The surface covered by the binder, an antibody Fv, spans several helices and adjoining loops of a Mini-ribonuclease 3-like protein from Fusobacteriaceae, along with the N-terminal segment. The sequence used may represent a single domain. All structures and binding changes described here are computational predictions rather than observations.

Target sequence: MVNIDLKDAGGLPLAYLGDAVWELTVREYFVEKGYKINTMNKKVKKLVNAKAQSVIFKSILEDLDEDYKAVARRAKNSNIKSFPRSCSIMEYREATAFEALIAAFYINGETCRIKKILENHISEGEK

Starting heavy and light chains: VH: EVQLQQSGPELVKPGASVKVSCKASGYGFKINSAYWVKQSHGKSLEWIGYIDASVNLVSYNQKFKGKATLTVDKSSSTAFMHLNSLTSEDSAVYYCARQRPFSRDYKVYWGQGTSVTVSS VL: DIVLTQSPASLAVSLGQRATISCKASQSLLGVVQNFLNWYQQKPGQPPKLLIYAGSNLASAIPARFSGSGSGTDFTLNIHPVQEEDAATYYCQQHLNLPYTFGGGTKLEIK

Computed backbone of the complex, before any changes:
Amino acid sequence: MVNIDLKDAGGLPLAYLGDAVWELTVREYFVEKGYKINTMNKKVKKLVNAKAQSVIFKSILEDLDEDYKAVARRAKNSNIKSFPRSCSIMEYREATAFEALIAAFYINGETCRIKKILENHISEGEK
Amino acid sequence: EVQLQQSGPELVKPGASVKVSCKASGYGFKINSAYWVKQSHGKSLEWIGYIDASVNLVSYNQKFKGKATLTVDKSSSTAFMHLNSLTSEDSAVYYCARQRPFSRDYKVYWGQGTSVTVSS
Amino acid sequence: DIVLTQSPASLAVSLGQRATISCKASQSLLGVVQNFLNWYQQKPGQPPKLLIYAGSNLASAIPARFSGSGSGTDFTLNIHPVQEEDAATYYCQQHLNLPYTFGGGTKLEIK
């Protein structure tokens, strides 16, 4: 049994885990829809990138419990030494915070919340 | 110190509706999510549904779809459960509950319960 | 739906002895990092009180005479030594998959 205290967990280690959880969630969703692999890869990449994750982060932050906001804050304020040219430093920080939140939800067993977040950001034609 | 305060007991006739409220008291604790549970006299607990207003998620136990409607008023930090078309089988104590996610002191906060009695 | 089967439905235990309550799940409650099983105590006229979370972790302010064990599908609540205030009904509850479900309950009486 993994024992993680989310009050003390580092933001970057959580983001590392959350990156995998988010991608898994997105991939599962589109696999269940039966897309061809090339189409599925394009749809997954639209949601598994820093710009998309920054948008999603901003859409959920205000309504979160303070405990979750603290996790996001620690991840957003991490010492980031480099980031992809495809996004701004702020977008990358927000994407990191998003991934840390996804990890926290996952550890707490709130997988339905993660799936709903995904569904809220899927275009209507892809549902 | 933290309490979920539920609305008072209801005595109603068959076919009526009731709306049960659940509000956090004692600190600036937001109610963005809540579970609802039914307990008939002398019986086990039944999970009715879950609402998470932060992501507009509402999930119902299939048994209670069409019977219960869950909402949250974010401005008053109050969760609500509306029960419609009441019958004697709806007579029970109804609880709201909420988990605190981030503690070595993992906690589930429970309201005191709301007794609903459906009597002809 | 995940079915939780508690046994026994009731038991009577002498003061100071051990009470053992079983909860069996129709499918594994082990998630990625923890078991999603809680144990509750409920006395008449009161809401449930959390005793054990994640199968084996003692909840805040709960006496050490309560312990939980097991993983996956088989879980056990132990109370040792049993005291008079332990007379209550005990429920297991899973929160791995919606709908969340409860066991049928085990009524503990003190002889």

Numbering is sequential along each chain. Binder residues are labeled heavy or light, and unlabeled residues belong to the target. Each candidate is built on and compared with the incumbent, the best design so far. The first incumbent is the starting design, which has no reliable modelled binding mode.

Heavy S54H, heavy P101N and light V33M together are computed to be unfavorable. Neither this candidate nor its parent can be placed confidently on the target, so contacts offer no explanation.

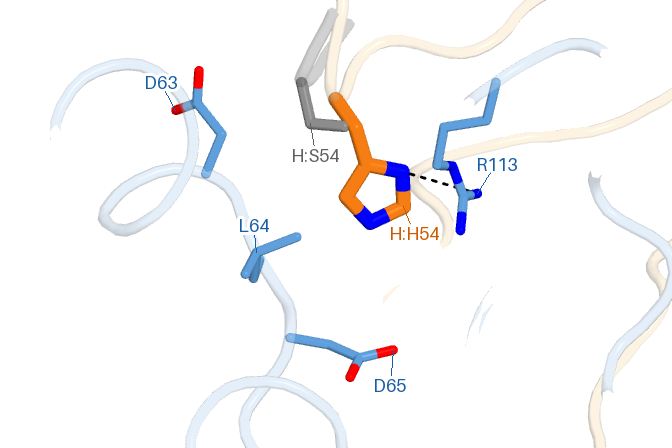
Heavy S54H near target D63, L64, D65 and R113, with the old side chain gray, the new one orange and target residues blue. The close-ups each come from a single predicted structure, whose polar contacts are dashed; some don't hold up in repeat predictions, and the text doesn't count them.

Combining heavy F102L with light F36L is predicted to destabilize the complex. Both mutations trade an aromatic ring for a smaller aliphatic group, but the binding mode remains unresolved and no lost contact can be identified.

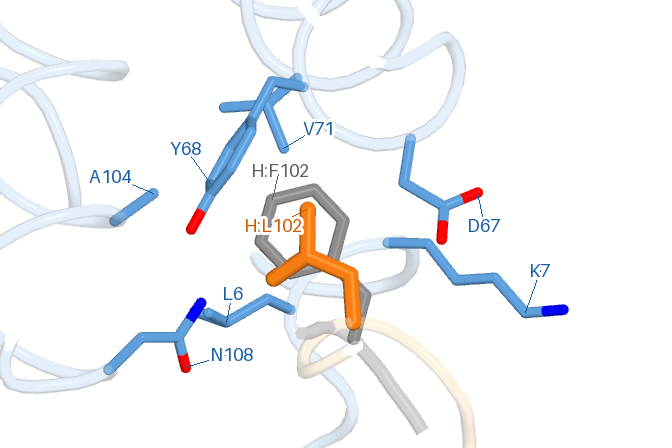
Heavy F102L with target L6, K7, D67, Y68 and V71.

Heavy N32R, heavy S103T, light V32F and light N97D are jointly computed to be highly favorable. A defined interface appears. Heavy R32, in CDR-H1, lies against D63, bringing positive charge to an acidic stretch, while the ring of light F32, in CDR-L1, rests on hydrophobic L17 and Y106. Heavy T103 only grazes N3, I4 and N108, and light D97 has no persistent partner. The individual contributions cannot be separated, and all four mutations enter the incumbent.

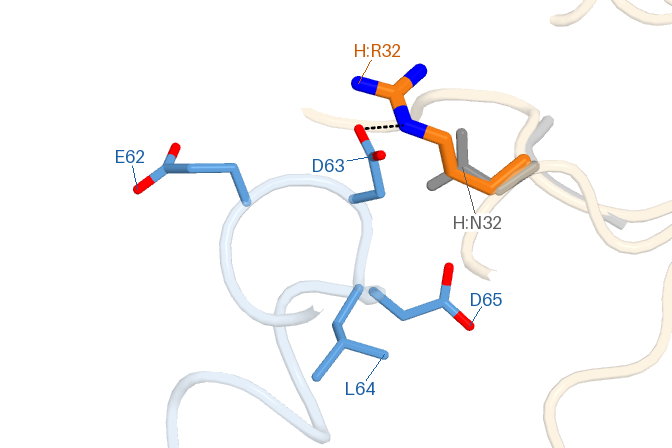
Heavy N32R beside target E62, D63, L64 and D65.

The set of heavy R100T, heavy R104S and light N57S is computed to be unfavorable. In CDR-H3, heavy R100 forms a salt bridge with D67 despite the nearby positive K7, whereas threonine makes no steady contact. Heavy S104 only brushes D5, on which arginine packs, and light S57 barely reaches M1. The heavy D105 salt bridge to K7 and the light Q34 hydrogen bond to the I107 backbone also disappear, suggesting a wider loosening.

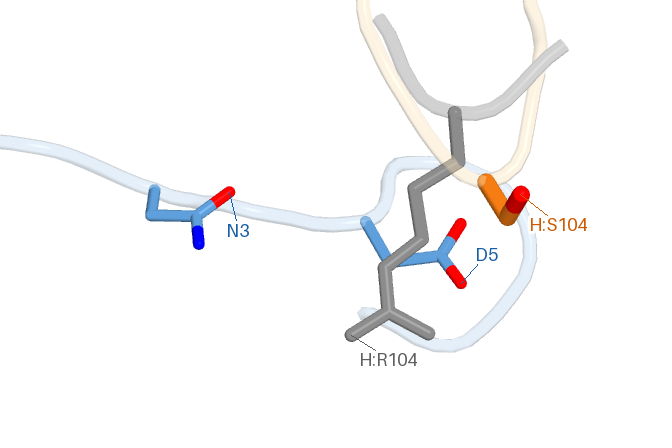
Heavy R104S near target N3 and D5.

Pairing heavy P101L with heavy T103A is predicted to destabilize the complex. Heavy P101 packs against Y68 and N108 and hydrogen-bonds to N108 through its backbone; leucine keeps only the N108 packing. Heavy A103 retains just a glancing contact with I4. Proline's rigidity may help hold CDR-H3 in shape.

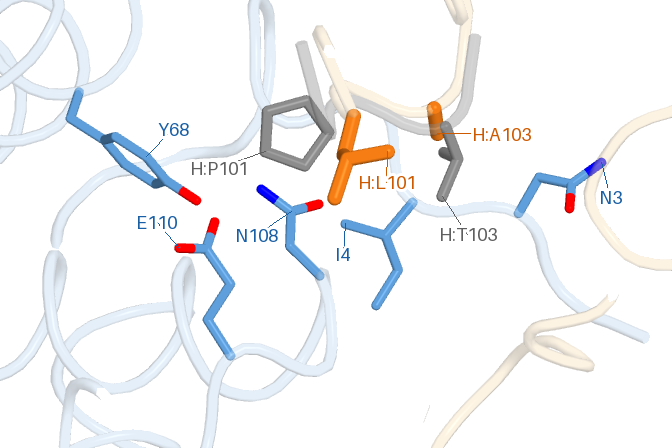
Heavy P101L and heavy T103A with target N3, I4, Y68 and N108.

For heavy R32M, heavy D52G and heavy R98T, the computed effect is strongly unfavorable. In the incumbent, heavy R32 lies on D63, heavy D52 pairs with R113, and heavy R98 pairs with D65. The candidate removes these complementary charges at once, which plausibly explains why it loses a defined binding mode.

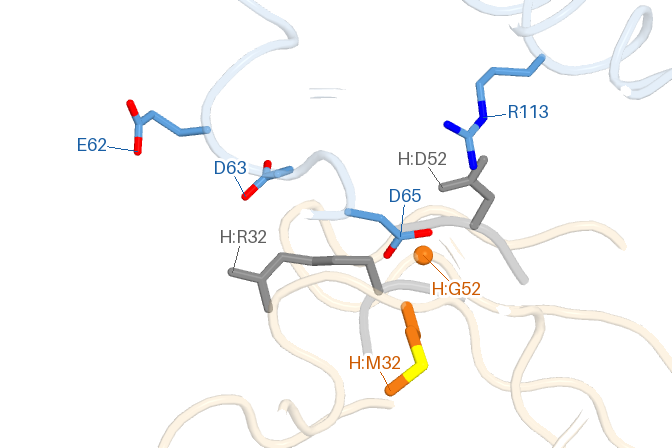
Heavy R32M and heavy D52G, overlaid on the earlier design's pose, near target D63, D65 and R113.

Heavy D52E alone is computed to be roughly neutral. The longer CDR-H2 side chain keeps the R113 salt bridge and adds packing against that arginine, but still sits near the like charge of E110. Either acid appears to serve, and the incumbent retains aspartate.

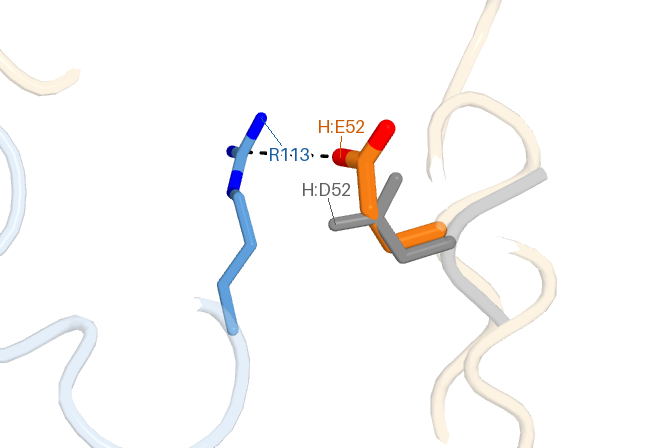
Heavy D52E beside target R113.

Heavy S54Y, heavy R100I, light F32L and light Q34F are together predicted to destabilize the complex severely. No reliable placement remains. Tyrosine may crowd the site where heavy S54 meets D63, and heavy I100 cannot form a salt bridge with D67. The light mutations remove the ring on L17 and Y106 and the amide that bonds to the I107 backbone. Any of these could contribute.

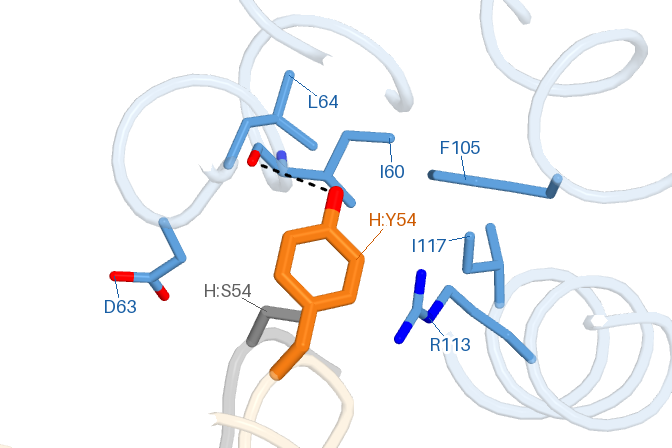
Heavy S54Y among target I60, D63, L64, R113 and I117.

The single mutation heavy S54A is predicted to stabilize the complex. Serine and alanine both pack against D63, so the contacts do not explain the gain. One possibility is that a methyl group is easier to bury here than a hydroxyl with no hydrogen-bond partner. Heavy A54 is carried forward.

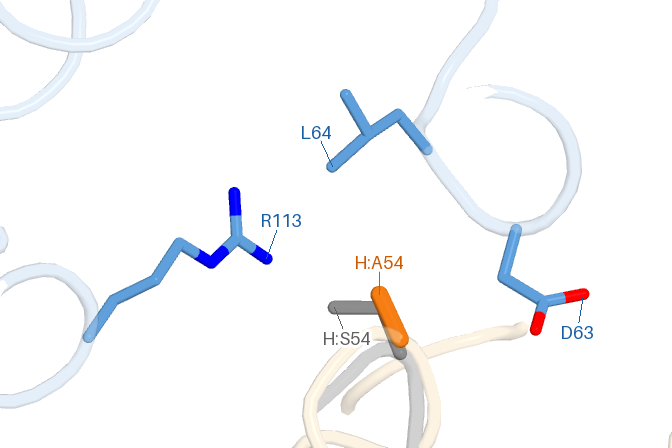
Heavy S54A with target D63, L64 and R113.

A candidate bearing heavy R100Q and light L98V is computed to be very unfavorable. Its position on the target becomes uncertain. Glutamine lacks the charge with which heavy R100 engages D67, and valine is shorter than the CDR-L3 leucine that rests on C112. Both losses are plausible causes.

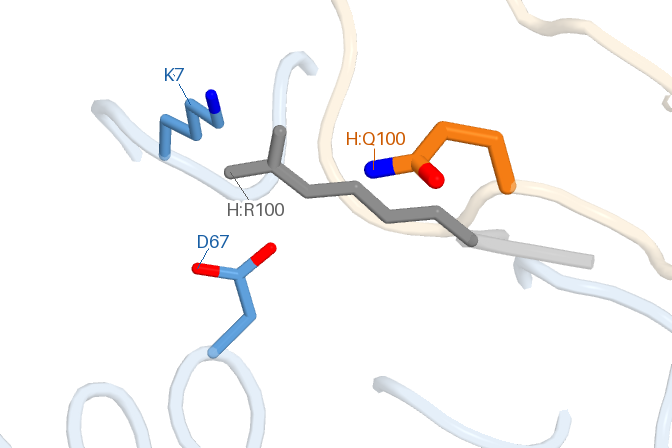
Heavy R100Q near target K7 and D67.

Introducing heavy K30N, heavy V55D and heavy P101M is predicted to destabilize the complex greatly. The interface is no longer resolved. Heavy K30 only skims D65, but heavy V55 packs against R113, K116 and I117, with its backbone bonded to N120. Aspartate may suit that snug site poorly despite the basic neighbors, and methionine replaces the proline seated on Y68 and N108.

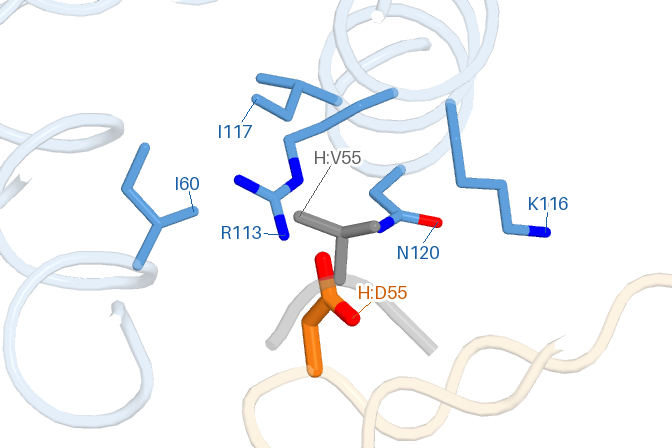
Heavy V55D, overlaid on the earlier design's pose, with target I60, R113, K116, I117 and N120.

On its own, heavy V55Q is computed to be strongly unfavorable. Changing this CDR-H2 residue is enough to lose the modelled binding mode. As with aspartate, a polar group replaces a compact hydrophobe, suggesting that I117 and the aliphatic stems of R113 and K116 call for a nonpolar partner.

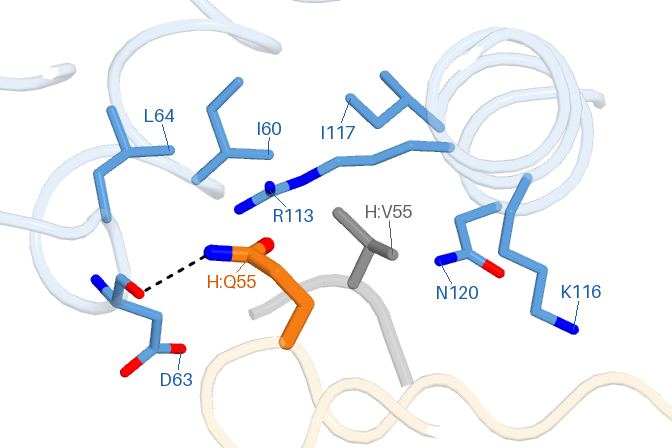
Heavy V55Q among target I60, R113, K116, I117 and N120.

Heavy A54S, heavy T103S and light F32V, all reversions, are predicted to destabilize the complex substantially. Heavy S54 still meets D63, but heavy S103 only grazes K7, losing the hydrogen bond that threonine makes to the I4 backbone in this incumbent. Light V32 keeps Y106 and gains packing and a backbone hydrogen bond with V2, yet gives up L17 and I107. The earlier serine-to-alanine comparison implicates heavy 54 in part, and the smaller hydrophobic footprint probably adds to the cost.

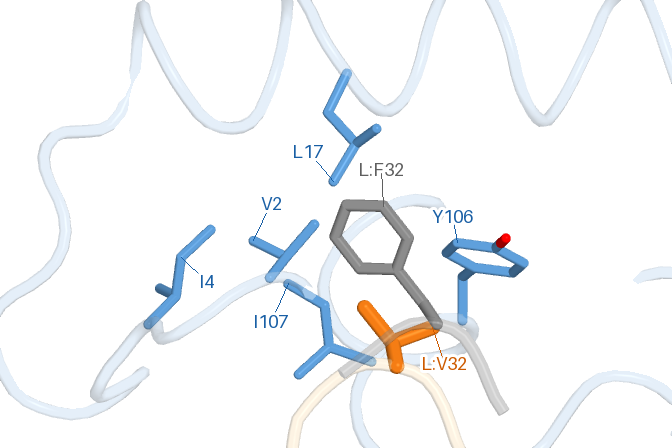
Light F32V with target V2, I4, L17, Y106 and I107.

With heavy D52S and heavy F102I, the computed change is markedly unfavorable. No dependable binding mode is found. Serine removes the charge facing R113, and β-branched isoleucine may fit poorly where heavy F102 contacts L6, K7, D67, Y68 and V71. Their shares of the loss are unknown.

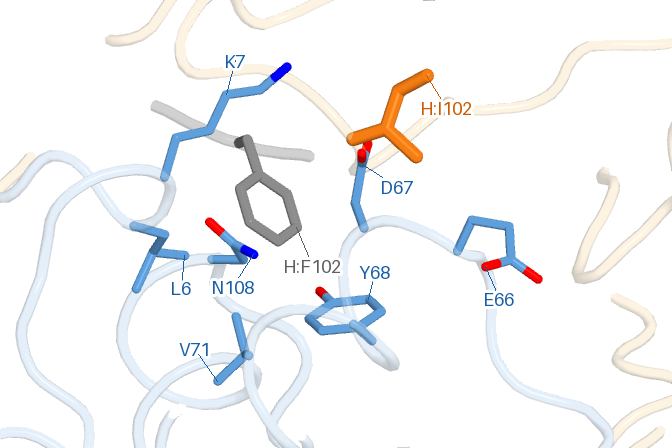
Heavy F102I, overlaid on the earlier design's pose, near target L6, K7, D67, Y68 and V71.

Heavy S33T, heavy Q99R and light P99I together are computed to be favorable. None of the original residues has a steady target contact. Heavy R99 now forms a salt bridge with E110, heavy T33 brushes D65, and light I99 remains unengaged. Elsewhere, heavy Y50 hydrogen-bonds to R113, heavy P101 reaches D67, and light F32 reaches I4. Heavy D52 is no longer close to E110, while heavy V55 leaves K116 and heavy L57 leaves C112. Better charge matching around E110 may contribute, and all three mutations are kept.

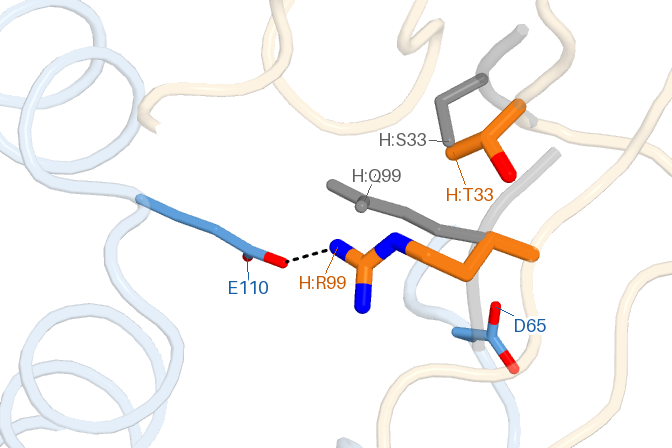
Heavy Q99R and heavy S33T near target D65 and E110.

Heavy F102M is predicted to leave the stability of the complex about the same. Methionine retains L6 and D67 but loses K7, Y68 and V71, while light V33 gains packing on I4. A flexible hydrophobe can apparently stand in for the ring, though the incumbent keeps phenylalanine.

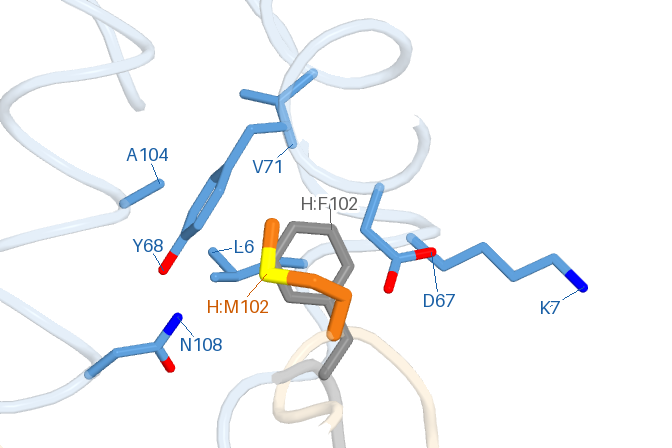
Heavy F102M with target L6, K7, D67, Y68 and V71.

The combination of heavy R104E and light V33A is predicted to stabilize the complex. Glutamate gives up the salt bridges from heavy R104 to D5 and D8 and finds no steady partner. Light A33 still skims M1, V2 and I107, but no longer I4. Heavy R99 also loses its E110 salt bridge. The gains lie elsewhere in CDR-H3: heavy R100 pairs with D65, the heavy F102 backbone bonds to D67, and heavy T103 packs on K7. The loop may be settling into a better position, though neither mutation can be credited alone. Both are retained.

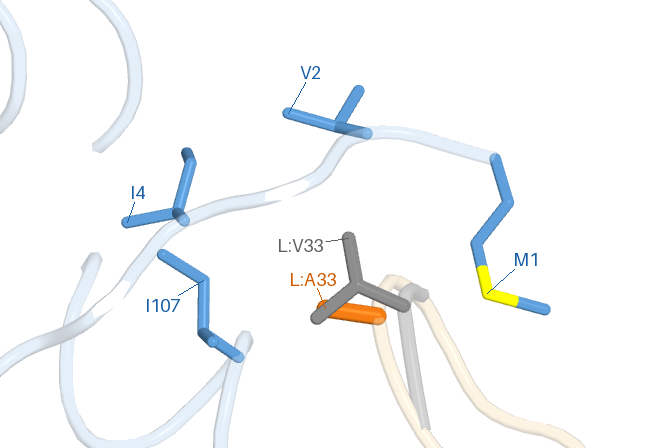
Light V33A near target M1, V2, I4 and I107.

This incumbent is the best design overall, with a confidently modelled interface and predicted binding far more favorable than at the start.

Final heavy and light chains: VH: EVQLQQSGPELVKPGASVKVSCKASGYGFKIRTAYWVKQSHGKSLEWIGYIDAAVNLVSYNQKFKGKATLTVDKSSSTAFMHLNSLTSEDSAVYYCARRRPFTEDYKVYWGQGTSVTVSS VL: DIVLTQSPASLAVSLGQRATISCKASQSLLGFAQNFLNWYQQKPGQPPKLLIYAGSNLASAIPARFSGSGSGTDFTLNIHPVQEEDAATYYCQQHLDLIYTFGGGTKLEIK

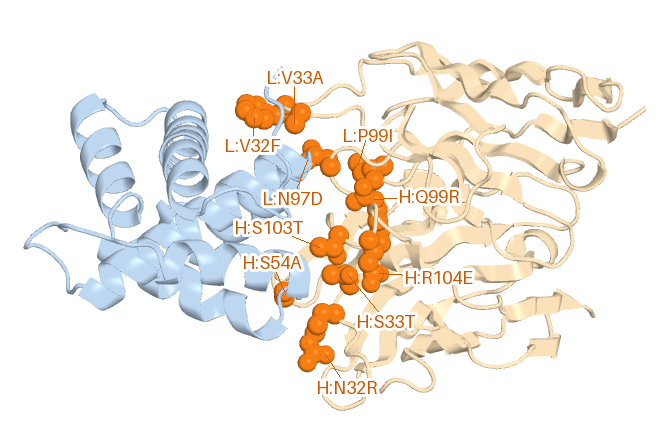
The whole final complex, with the target pale blue, the binder pale orange and side chains that differ from the start as orange spheres.

The predictions favor positive charge facing the target's acidic D63, D65 and D67, supplied by heavy R32, R98 and R100 and framework heavy K74. Opposite R113 they favor an acid at heavy 52, with heavy Y50 as a hydrogen-bond partner. Heavy 54 prefers alanine to serine against D63 and L64, and heavy 55 suits a compact hydrophobe against I60, R113 and I117. In CDR-H3, the favored arrangement is proline at heavy 101 against Y68, phenylalanine or methionine at heavy 102 beside L6 and D67, and threonine at heavy 103 bonding to D67. The light chain contributes an aromatic ring at position 32 over V2, I4, L17, Y106 and I107, while light D97 and L98 cover G109 through R113.

The clearest change to avoid is a polar side chain at heavy 55. Bulk at heavy 54, loss of charge at heavy 52 or 100, and replacement of heavy P101 are also disfavored, although that evidence comes only from combined mutations. Salt bridges at the edge of the site, such as those to D5 and D8, appear dispensable when the predicted contacts around D65 and D67 improve.